Researcher: The target is an Ig-like domain-containing protein from Salmoninae: MAESRVHNQFKLTSKNYVEADVGEEVTLPCHLSPDTSAVATTIRWFKGTECIYLYKNGQVTERSGYKGRVSLITQELERGNVSLRLRDFRWSDTGFYICQVIHGEQKEEAAVGLRDREGKCSRTPVMFLNT

The starting antibody Fv, numbered sequentially along each chain, is: VH: EVTLKESGPALVKPTQTLTLTCTFSGFSLSADLMGVGWIRQPPGKALEWLANILNTGVKEYNPSLKNRLTISKDTSKNQVVLTMTNMDPVDTATYYCARLDDDRFDVWGQGTMVTVSS VL: DIQMTQSPSSLSASVGDRVTITCLASEDVDNELAWYQQKPGKAPKLLIYAASNLQSGVPSRFSGSGSGTDYTLTISSLQPEDFATYYCQQVDSNPLTFGGGTKVEIK

In silico complex, binder last:
Amino acid sequence: MAESRVHNQFKLTSKNYVEADVGEEVTLPCHLSPDTSAVATTIRWFKGTECIYLYKNGQVTERSGYKGRVSLITQELERGNVSLRLRDFRWSDTGFYICQVIHGEQKEEAAVGLRDREGKCSRTPVMFLNT
Amino acid sequence: EVTLKESGPALVKPTQTLTLTCTFSGFSLSADLMGVGWIRQPPGKALEWLANILNTGVKEYNPSLKNRLTISKDTSKNQVVLTMTNMDPVDTATYYCARLDDDRFDVWGQGTMVTVSS
Amino acid sequence: DIQMTQSPSSLSASVGDRVTITCLASEDVDNELAWYQQKPGKAPKLLIYAASNLQSGVPSRFSGSGSGTDYTLTISSLQPEDFATYYCQQVDSNPLTFGGGTKVEIK
Repeated sequence: MAESRVHNQFKLTSKNYVEADVGEEVTLPCHLSPDTSAVATTIRWFKGTECIYLYKNGQVTERSGYKGRVSLITQELERGNVSLRLRDFRWSDTGFYICQVIHGEQKEEAAVGLRDREGKCSRTPVMFLNT
Repeated sequence: EVTLKESGPALVKPTQTLTLTCTFSGFSLSADLMGVGWIRQPPGKALEWLANILNTGVKEYNPSLKNRLTISKDTSKNQVVLTMTNMDPVDTATYYCARLDDDRFDVWGQGTMVTVSS
Repeated sequence: DIQMTQSPSSLSASVGDRVTITCLASEDVDNELAWYQQKPGKAPKLLIYAASNLQSGVPSRFSGSGSGTDYTLTISSLQPEDFATYYCQQVDSNPLTFGGGTKVEIK
């Protein structure tokens, strides 16, 4: 009975794009809406299809390529802020990241595009060059 | 040259399911920050975003239509497919697919007009 | 949802005129805003992305400006081929939303 309401307890809100300068820290935004504690949830962050950060049962697992560079804001989990901090931004970090939050049978996802601030101005479509 | 082309029925009856296929060429949906989106435009009215599918496989839907829409891709055929259930006359519109390149729809298909009537 | 309000809804202008179209977002869209041109019976064509960046192949008489909630498309010297309907679109947050359009007609 109480468990049947888990499916509609929250949504994720985010921004579609964030920018960073090389070498700086960037925050990939993701928030539960309404503001609901995420402490008891499972939180995964992906770059593409690769899981780069896992929080579950208070424990954290980081993918080797991101070790020491990614973290949640732990004190903010109680307010539903599951944003990922990414330190030392590199060109190779560019791409879509996925915020995934699971509680019971409810699973919500949001995507955030991360790019270099200077790369936003003008560019040649890369697909023509690779195809 | 990047191109996209919509295909599907021109006429659909109320309550039926619409299936539209976007066939594209000149780019790969595997590149970073790449996606394909669907946008519709009722006659004489503004554009309305329906759905995106990103290179990651992530699907994004307009929440006003989320329970009616399904988007998928078939990378071996360079196709993106949109299905929309329970069609109604108010869904009469031109349906476009477009390449989402980072923060913009930079190349659009010609559009396909779908009329929903008895 | 972020609502995009365009003004004017239509305008009449002569070849050579400077034309300004505004787009007001209900929330800050952090320059994640695009402008499209659409001619009757045709698909939209991208003109401006990220508020101020000119898309490749678009004439330099088109420019975009603004920040926060207030954005402007300017055509510095209107040409015969510029008579069309113009749409803004925010891409900062889902759902992606378009403005209602501005029809530019021959005076």

Modeller: All structures and effects on binding are computed estimates, untested by experiment.

Researcher: With H: and L: marking heavy and light chains, and target residues unprefixed, what do H:S28M and L:Y49S do?

Modeller: Predicted binding is essentially unchanged, so the start remains the incumbent. Position H:28 in CDR-H1 makes no lasting contact either way. Framework residue L:Y49 loses its packing and hydrogen bond with C121, and H:D32 loosens from G95, suggesting these contacts are dispensable.

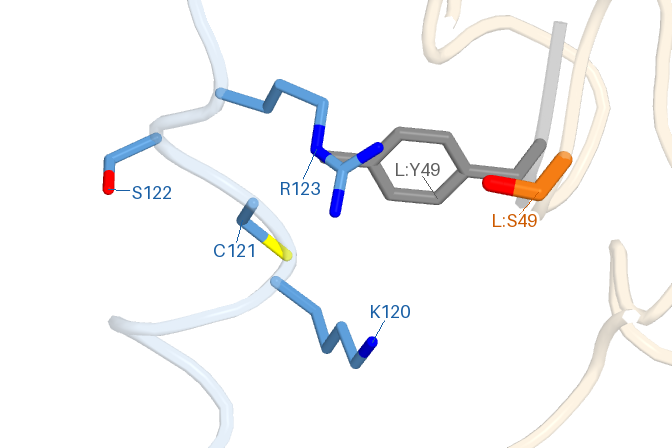
L:Y49S beside C121, with the old side chain gray, the new orange and target residues blue. Here and below, any dashes link polar atoms that lie close in one sampled model; some don't hold up in repeat predictions, and the text doesn't count them.

Researcher: What about H:T56V in CDR-H2 with H:D101G in CDR-H3?

Modeller: The pair is predicted to strengthen binding and is carried forward. Valine keeps threonine's contacts with G48 and I98 and adds F96, while H:V58 gains A111. Replacing a hydroxyl with a methyl plausibly suits this hydrophobic patch. H:D101 only grazes R123, but its replacement may contribute too.

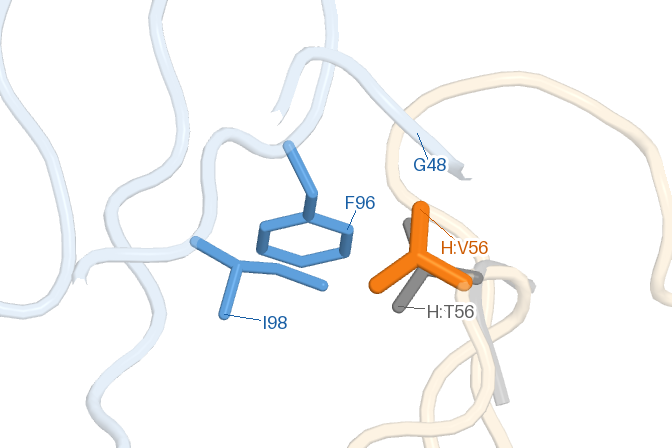
H:T56V beside G48, F96 and I98.

Researcher: And H:L33Y, H:D102Y and L:N94I?

Modeller: The design ranks far lower, and the incumbent stays. No reliable complex emerges, so the cause is uncertain. At stake are the fit of CDR-H1's H:L33 against G95, F96 and G113, H:D102's salt bridges to R115 and R123, and L:N94's hydrogen bond to N16.

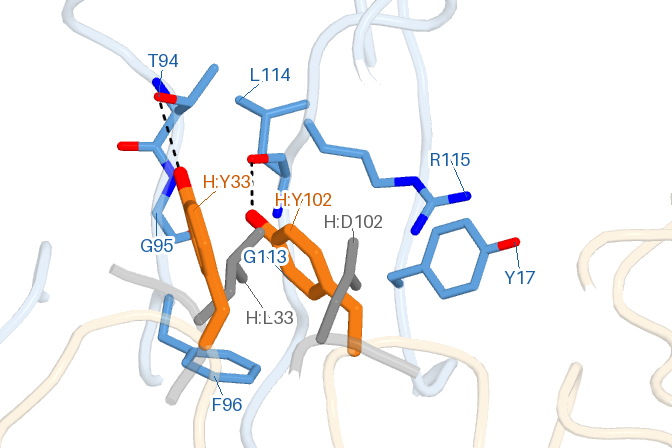
H:D102Y and H:L33Y with Y17, F96, G113 and R115.

Researcher: How do L:V91L and L:D92Y in CDR-L3 fare?

Modeller: They rank about level with the incumbent and are not kept. Both positions still hydrogen-bond to N16 through their backbones, which may explain the tolerance. Tyrosine trades the salt bridge with K15 for packing against that lysine.

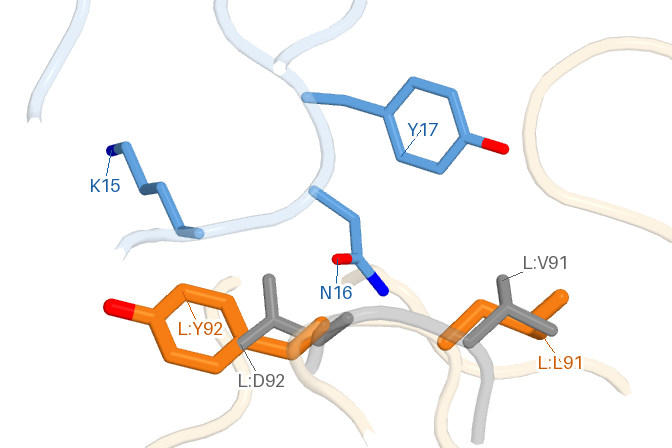
L:D92Y and L:V91L beside K15, N16 and Y17.

Researcher: What follows from H:V56Q and L:S93V?

Modeller: They are expected to reduce affinity and are dropped. Glutamine keeps G48 but loses F96 and I98, the binder shifts, and H:V58 leaves A111. Position L:93 contacts the target only lightly either way, so a polar amide on the hydrophobic patch is the likelier cause.

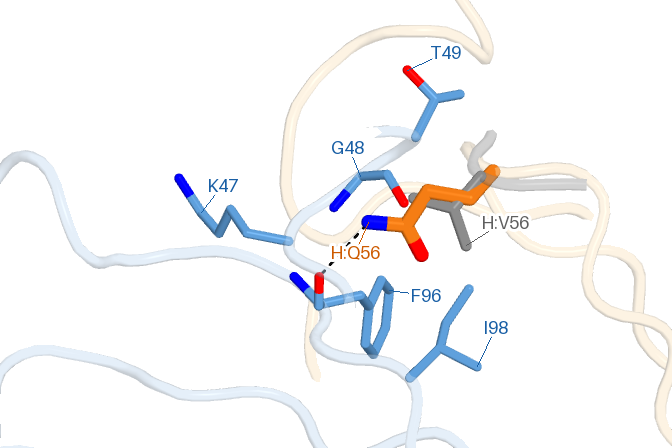
H:V56Q with G48, F96 and I98.

Researcher: What about H:D32Y and H:L33I in CDR-H1?

Modeller: The modelled interface deteriorates sharply, so neither is retained. The binder moves, H:33 gives up G95, F96 and G113, and H:L54 loses F96. The new residues merely brush F128, and the tyrosine also P125. Isoleucine's branching near the backbone may fit poorly, though the bulky tyrosine could equally be responsible.

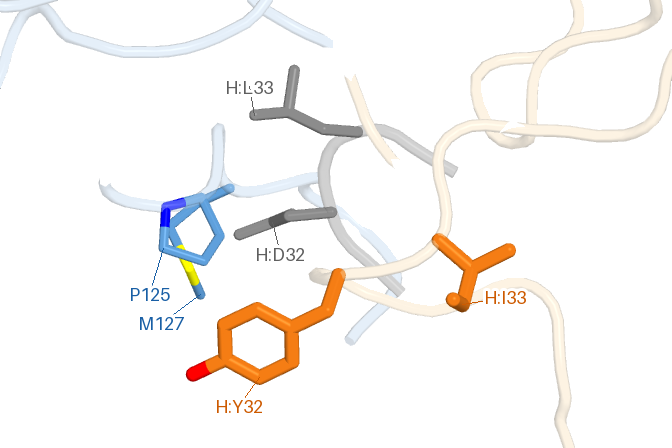
H:L33I and H:D32Y near P125 and M127, with the old binder laid onto the new pose.

Researcher: And H:V58F, H:D102R and L:V29I?

Modeller: The calculation strongly disfavors them, leaving the incumbent in place. The binder cannot be placed with confidence. Arginine puts a positive charge where aspartate pairs with R115 and R123, so repulsion is plausible. Its effect cannot be separated from enlarging H:V58 against I98 and A111, or changing the noncontacting L:V29 in CDR-L1.

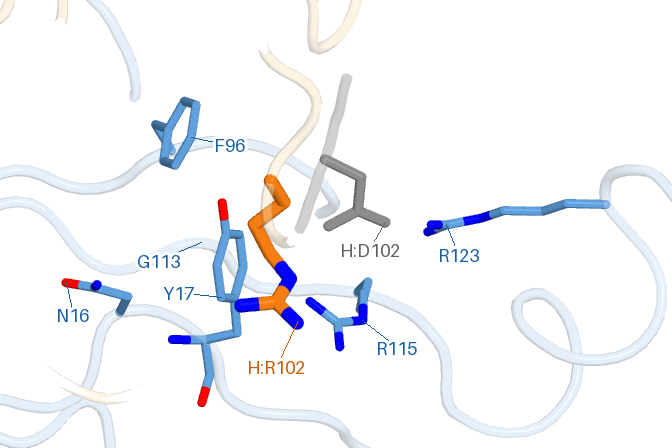
H:D102R near Y17, R115 and R123, with the variant laid onto the earlier design's pose.

Researcher: How about H:L33I, H:V58L and H:D103W?

Modeller: This design ranks lower and is set aside. Tryptophan spreads across N16, Y17, F96, A111 and V112, but neither H:103 nor H:D102 keeps its salt bridge to R115. In the shifted complex, H:L58 trades I98 for E109, and H:I33 again leaves leucine's site. Broader packing apparently fails to repay those losses.

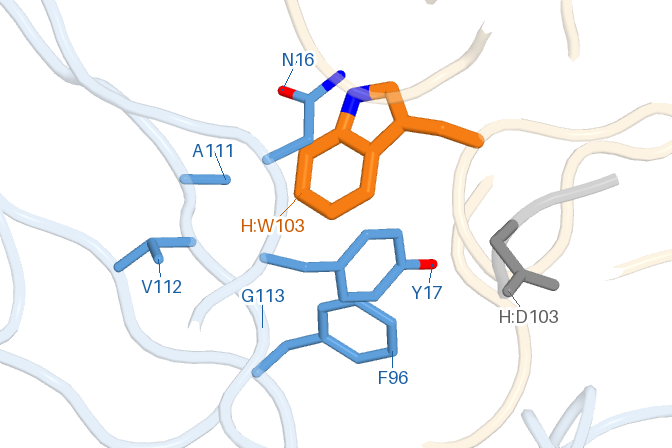
H:D103W with N16, Y17, F96 and A111, the old binder laid onto the new pose.

Researcher: What do H:S30D, H:V56T and H:G101Y do?

Modeller: They are predicted to weaken binding greatly, so the incumbent stands. Threonine gives up F96, H:L33 loses G113, and H:30 in CDR-H1 stays off the target. H:Y101 reaches T124 and P125, and H:R104 hydrogen-bonds to R123's backbone, but these gains seem to matter less than the fit around F96.

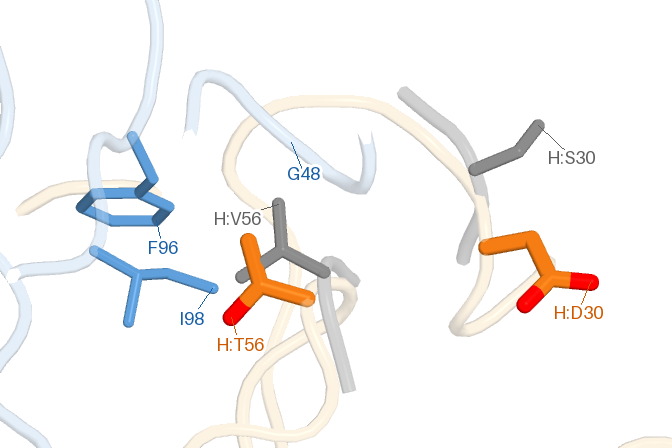
H:V56T and H:S30D with G48, F96 and I98.

Researcher: And H:E60R, H:D102F and L:D92N?

Modeller: Expected affinity falls, and none is adopted. Phenylalanine keeps the backbone hydrogen bond to Y17 and lies against Y17, E19, G113 and R115. However, the salt bridges from H:102, H:D103 and L:92 disappear, H:R104 approaches the like-charged R115, and H:L33 loses G113. Position H:60 in CDR-H2 only skims A111 either way. Poorer charge matching may explain the decline.

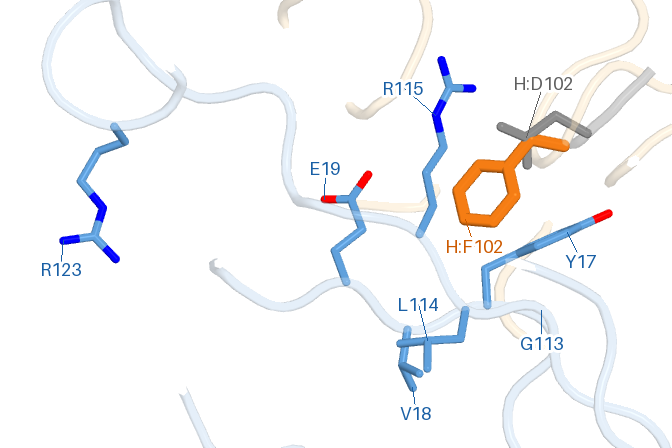
H:D102F among Y17, E19, G113 and R115.

Researcher: What happens with H:L54W, H:D103N and L:V91Y?

Modeller: The design ranks far below the incumbent and is discarded. With no trustworthy placement, the new contacts are unknown. Larger aromatics might crowd F96, where CDR-H2's H:L54 rests, or N16 beside L:V91, and asparagine cannot keep the salt bridge to R115.

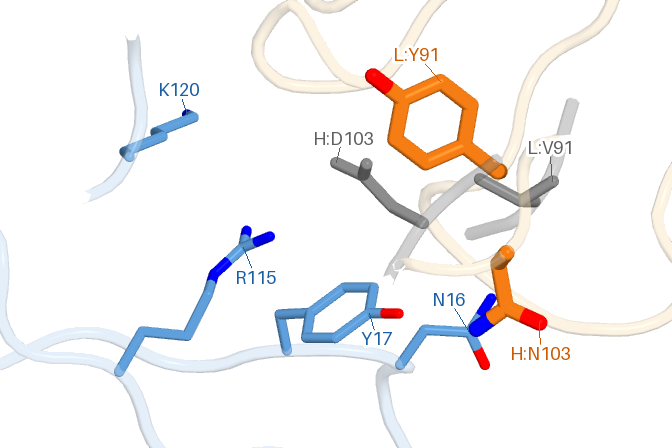
H:D103N and L:V91Y with N16, Y17 and R115.

Researcher: What about H:V58F with L:S93T?

Modeller: The modelled interface improves greatly, making this the incumbent. Phenylalanine keeps valine's I98 and A111 contacts and extends to E109 and A110, although H:V56 loses I98. Like serine, L:T93 only grazes S14 and N16. The ring covering these strands probably drives the gain, though it is not isolated. That also points to its partners as the trouble in the earlier H:V58F design.

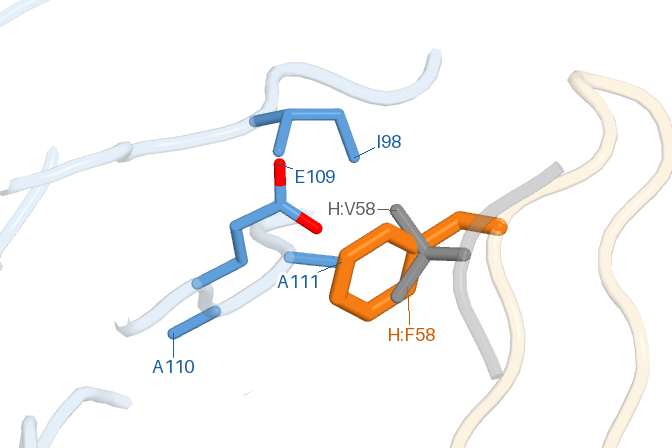
H:V58F beside I98, E109, A110 and A111.

Researcher: And H:G101D, H:D102N and H:D103P?

Modeller: Together they are expected to enhance affinity, and all are kept. The restored H:D101 takes over pairing with R115 as H:102 and H:103 lose their bridges to R115 and R123. H:N102 exchanges its Y17 hydrogen bond for one to N16's backbone and meets F96, as does H:N55. Proline stays against Y17 and may stiffen the loop. In CDR-L1, L:E32 loses Y17 and R115 but escapes the like-charged E19. No single change can be credited.

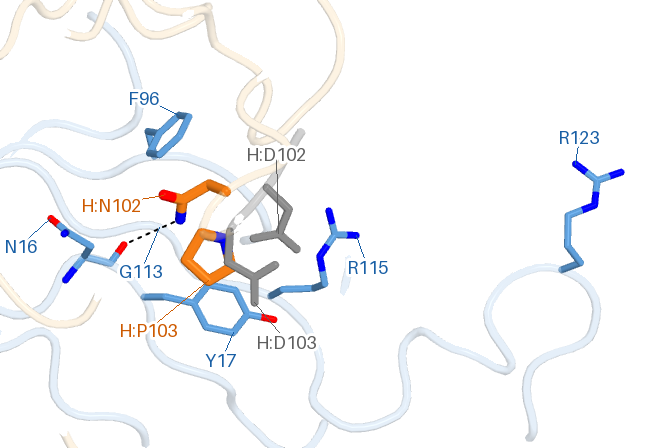
H:D102N and H:D103P with N16, Y17, F96 and R115.

Researcher: How do H:N55Y, H:V56N and H:E60W in CDR-H2 fare?

Modeller: They are heavily disfavored by the calculation, and the incumbent holds. No dependable complex shows why. Asparagine makes H:56 polar beside G48 and F96, echoing the glutamine and threonine designs, while the aromatics might crowd F96 at H:55, or N16 and A111 at H:60.

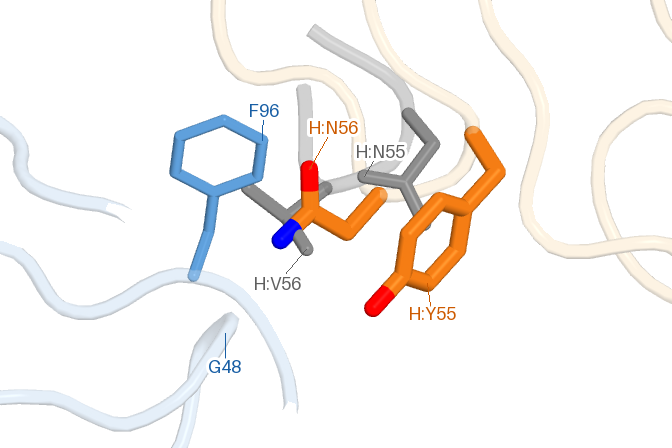
H:V56N and H:N55Y with G48 and F96.

Researcher: Which design ranks highest overall?

Modeller: The one carrying H:T56V, H:V58F, H:D102N, H:D103P and L:S93T, predicted to bind far better than the start: VH: EVTLKESGPALVKPTQTLTLTCTFSGFSLSADLMGVGWIRQPPGKALEWLANILNVGFKEYNPSLKNRLTISKDTSKNQVVLTMTNMDPVDTATYYCARLDNPRFDVWGQGTMVTVSS VL: DIQMTQSPSSLSASVGDRVTITCLASEDVDNELAWYQQKPGKAPKLLIYAASNLQSGVPSRFSGSGSGTDYTLTISSLQPEDFATYYCQQVDTNPLTFGGGTKVEIK

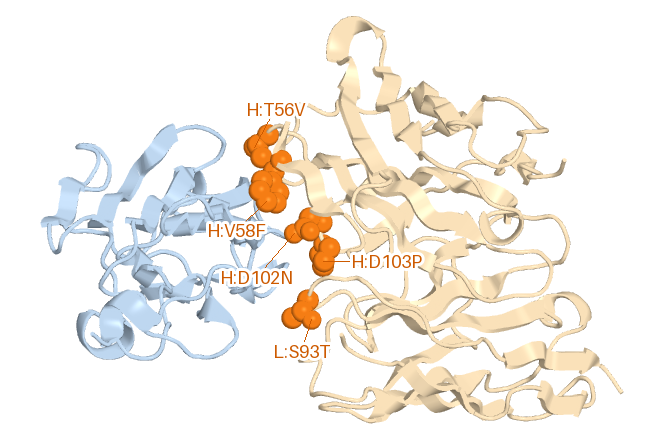
The final complex, with the target pale blue, the binder pale orange and side chains differing from the start as orange spheres.

Researcher: What does this target want from a binder?

Modeller: The predictions favor hydrophobic cover of the strands around F96, I98 and A111: leucines at H:33 and H:54, valine at H:56 and phenylalanine at H:58. They also favor a CDR-H3 aspartate facing R115, though its position can move, with H:D101, H:N102 and H:P103 the best combination seen. CDR-L3 holds N16 through L:N94 and the backbones of L:91 and L:92, whose side chains tolerate some change, while L:D30 and L:D92 pair with K15.

Because changes come in groups, the warnings are inferences. The predictions disfavor polar residues at H:56, replacing H:L33, and aromatic or positive residues at H:101 to H:103, especially where the pairing with R115 is sacrificed.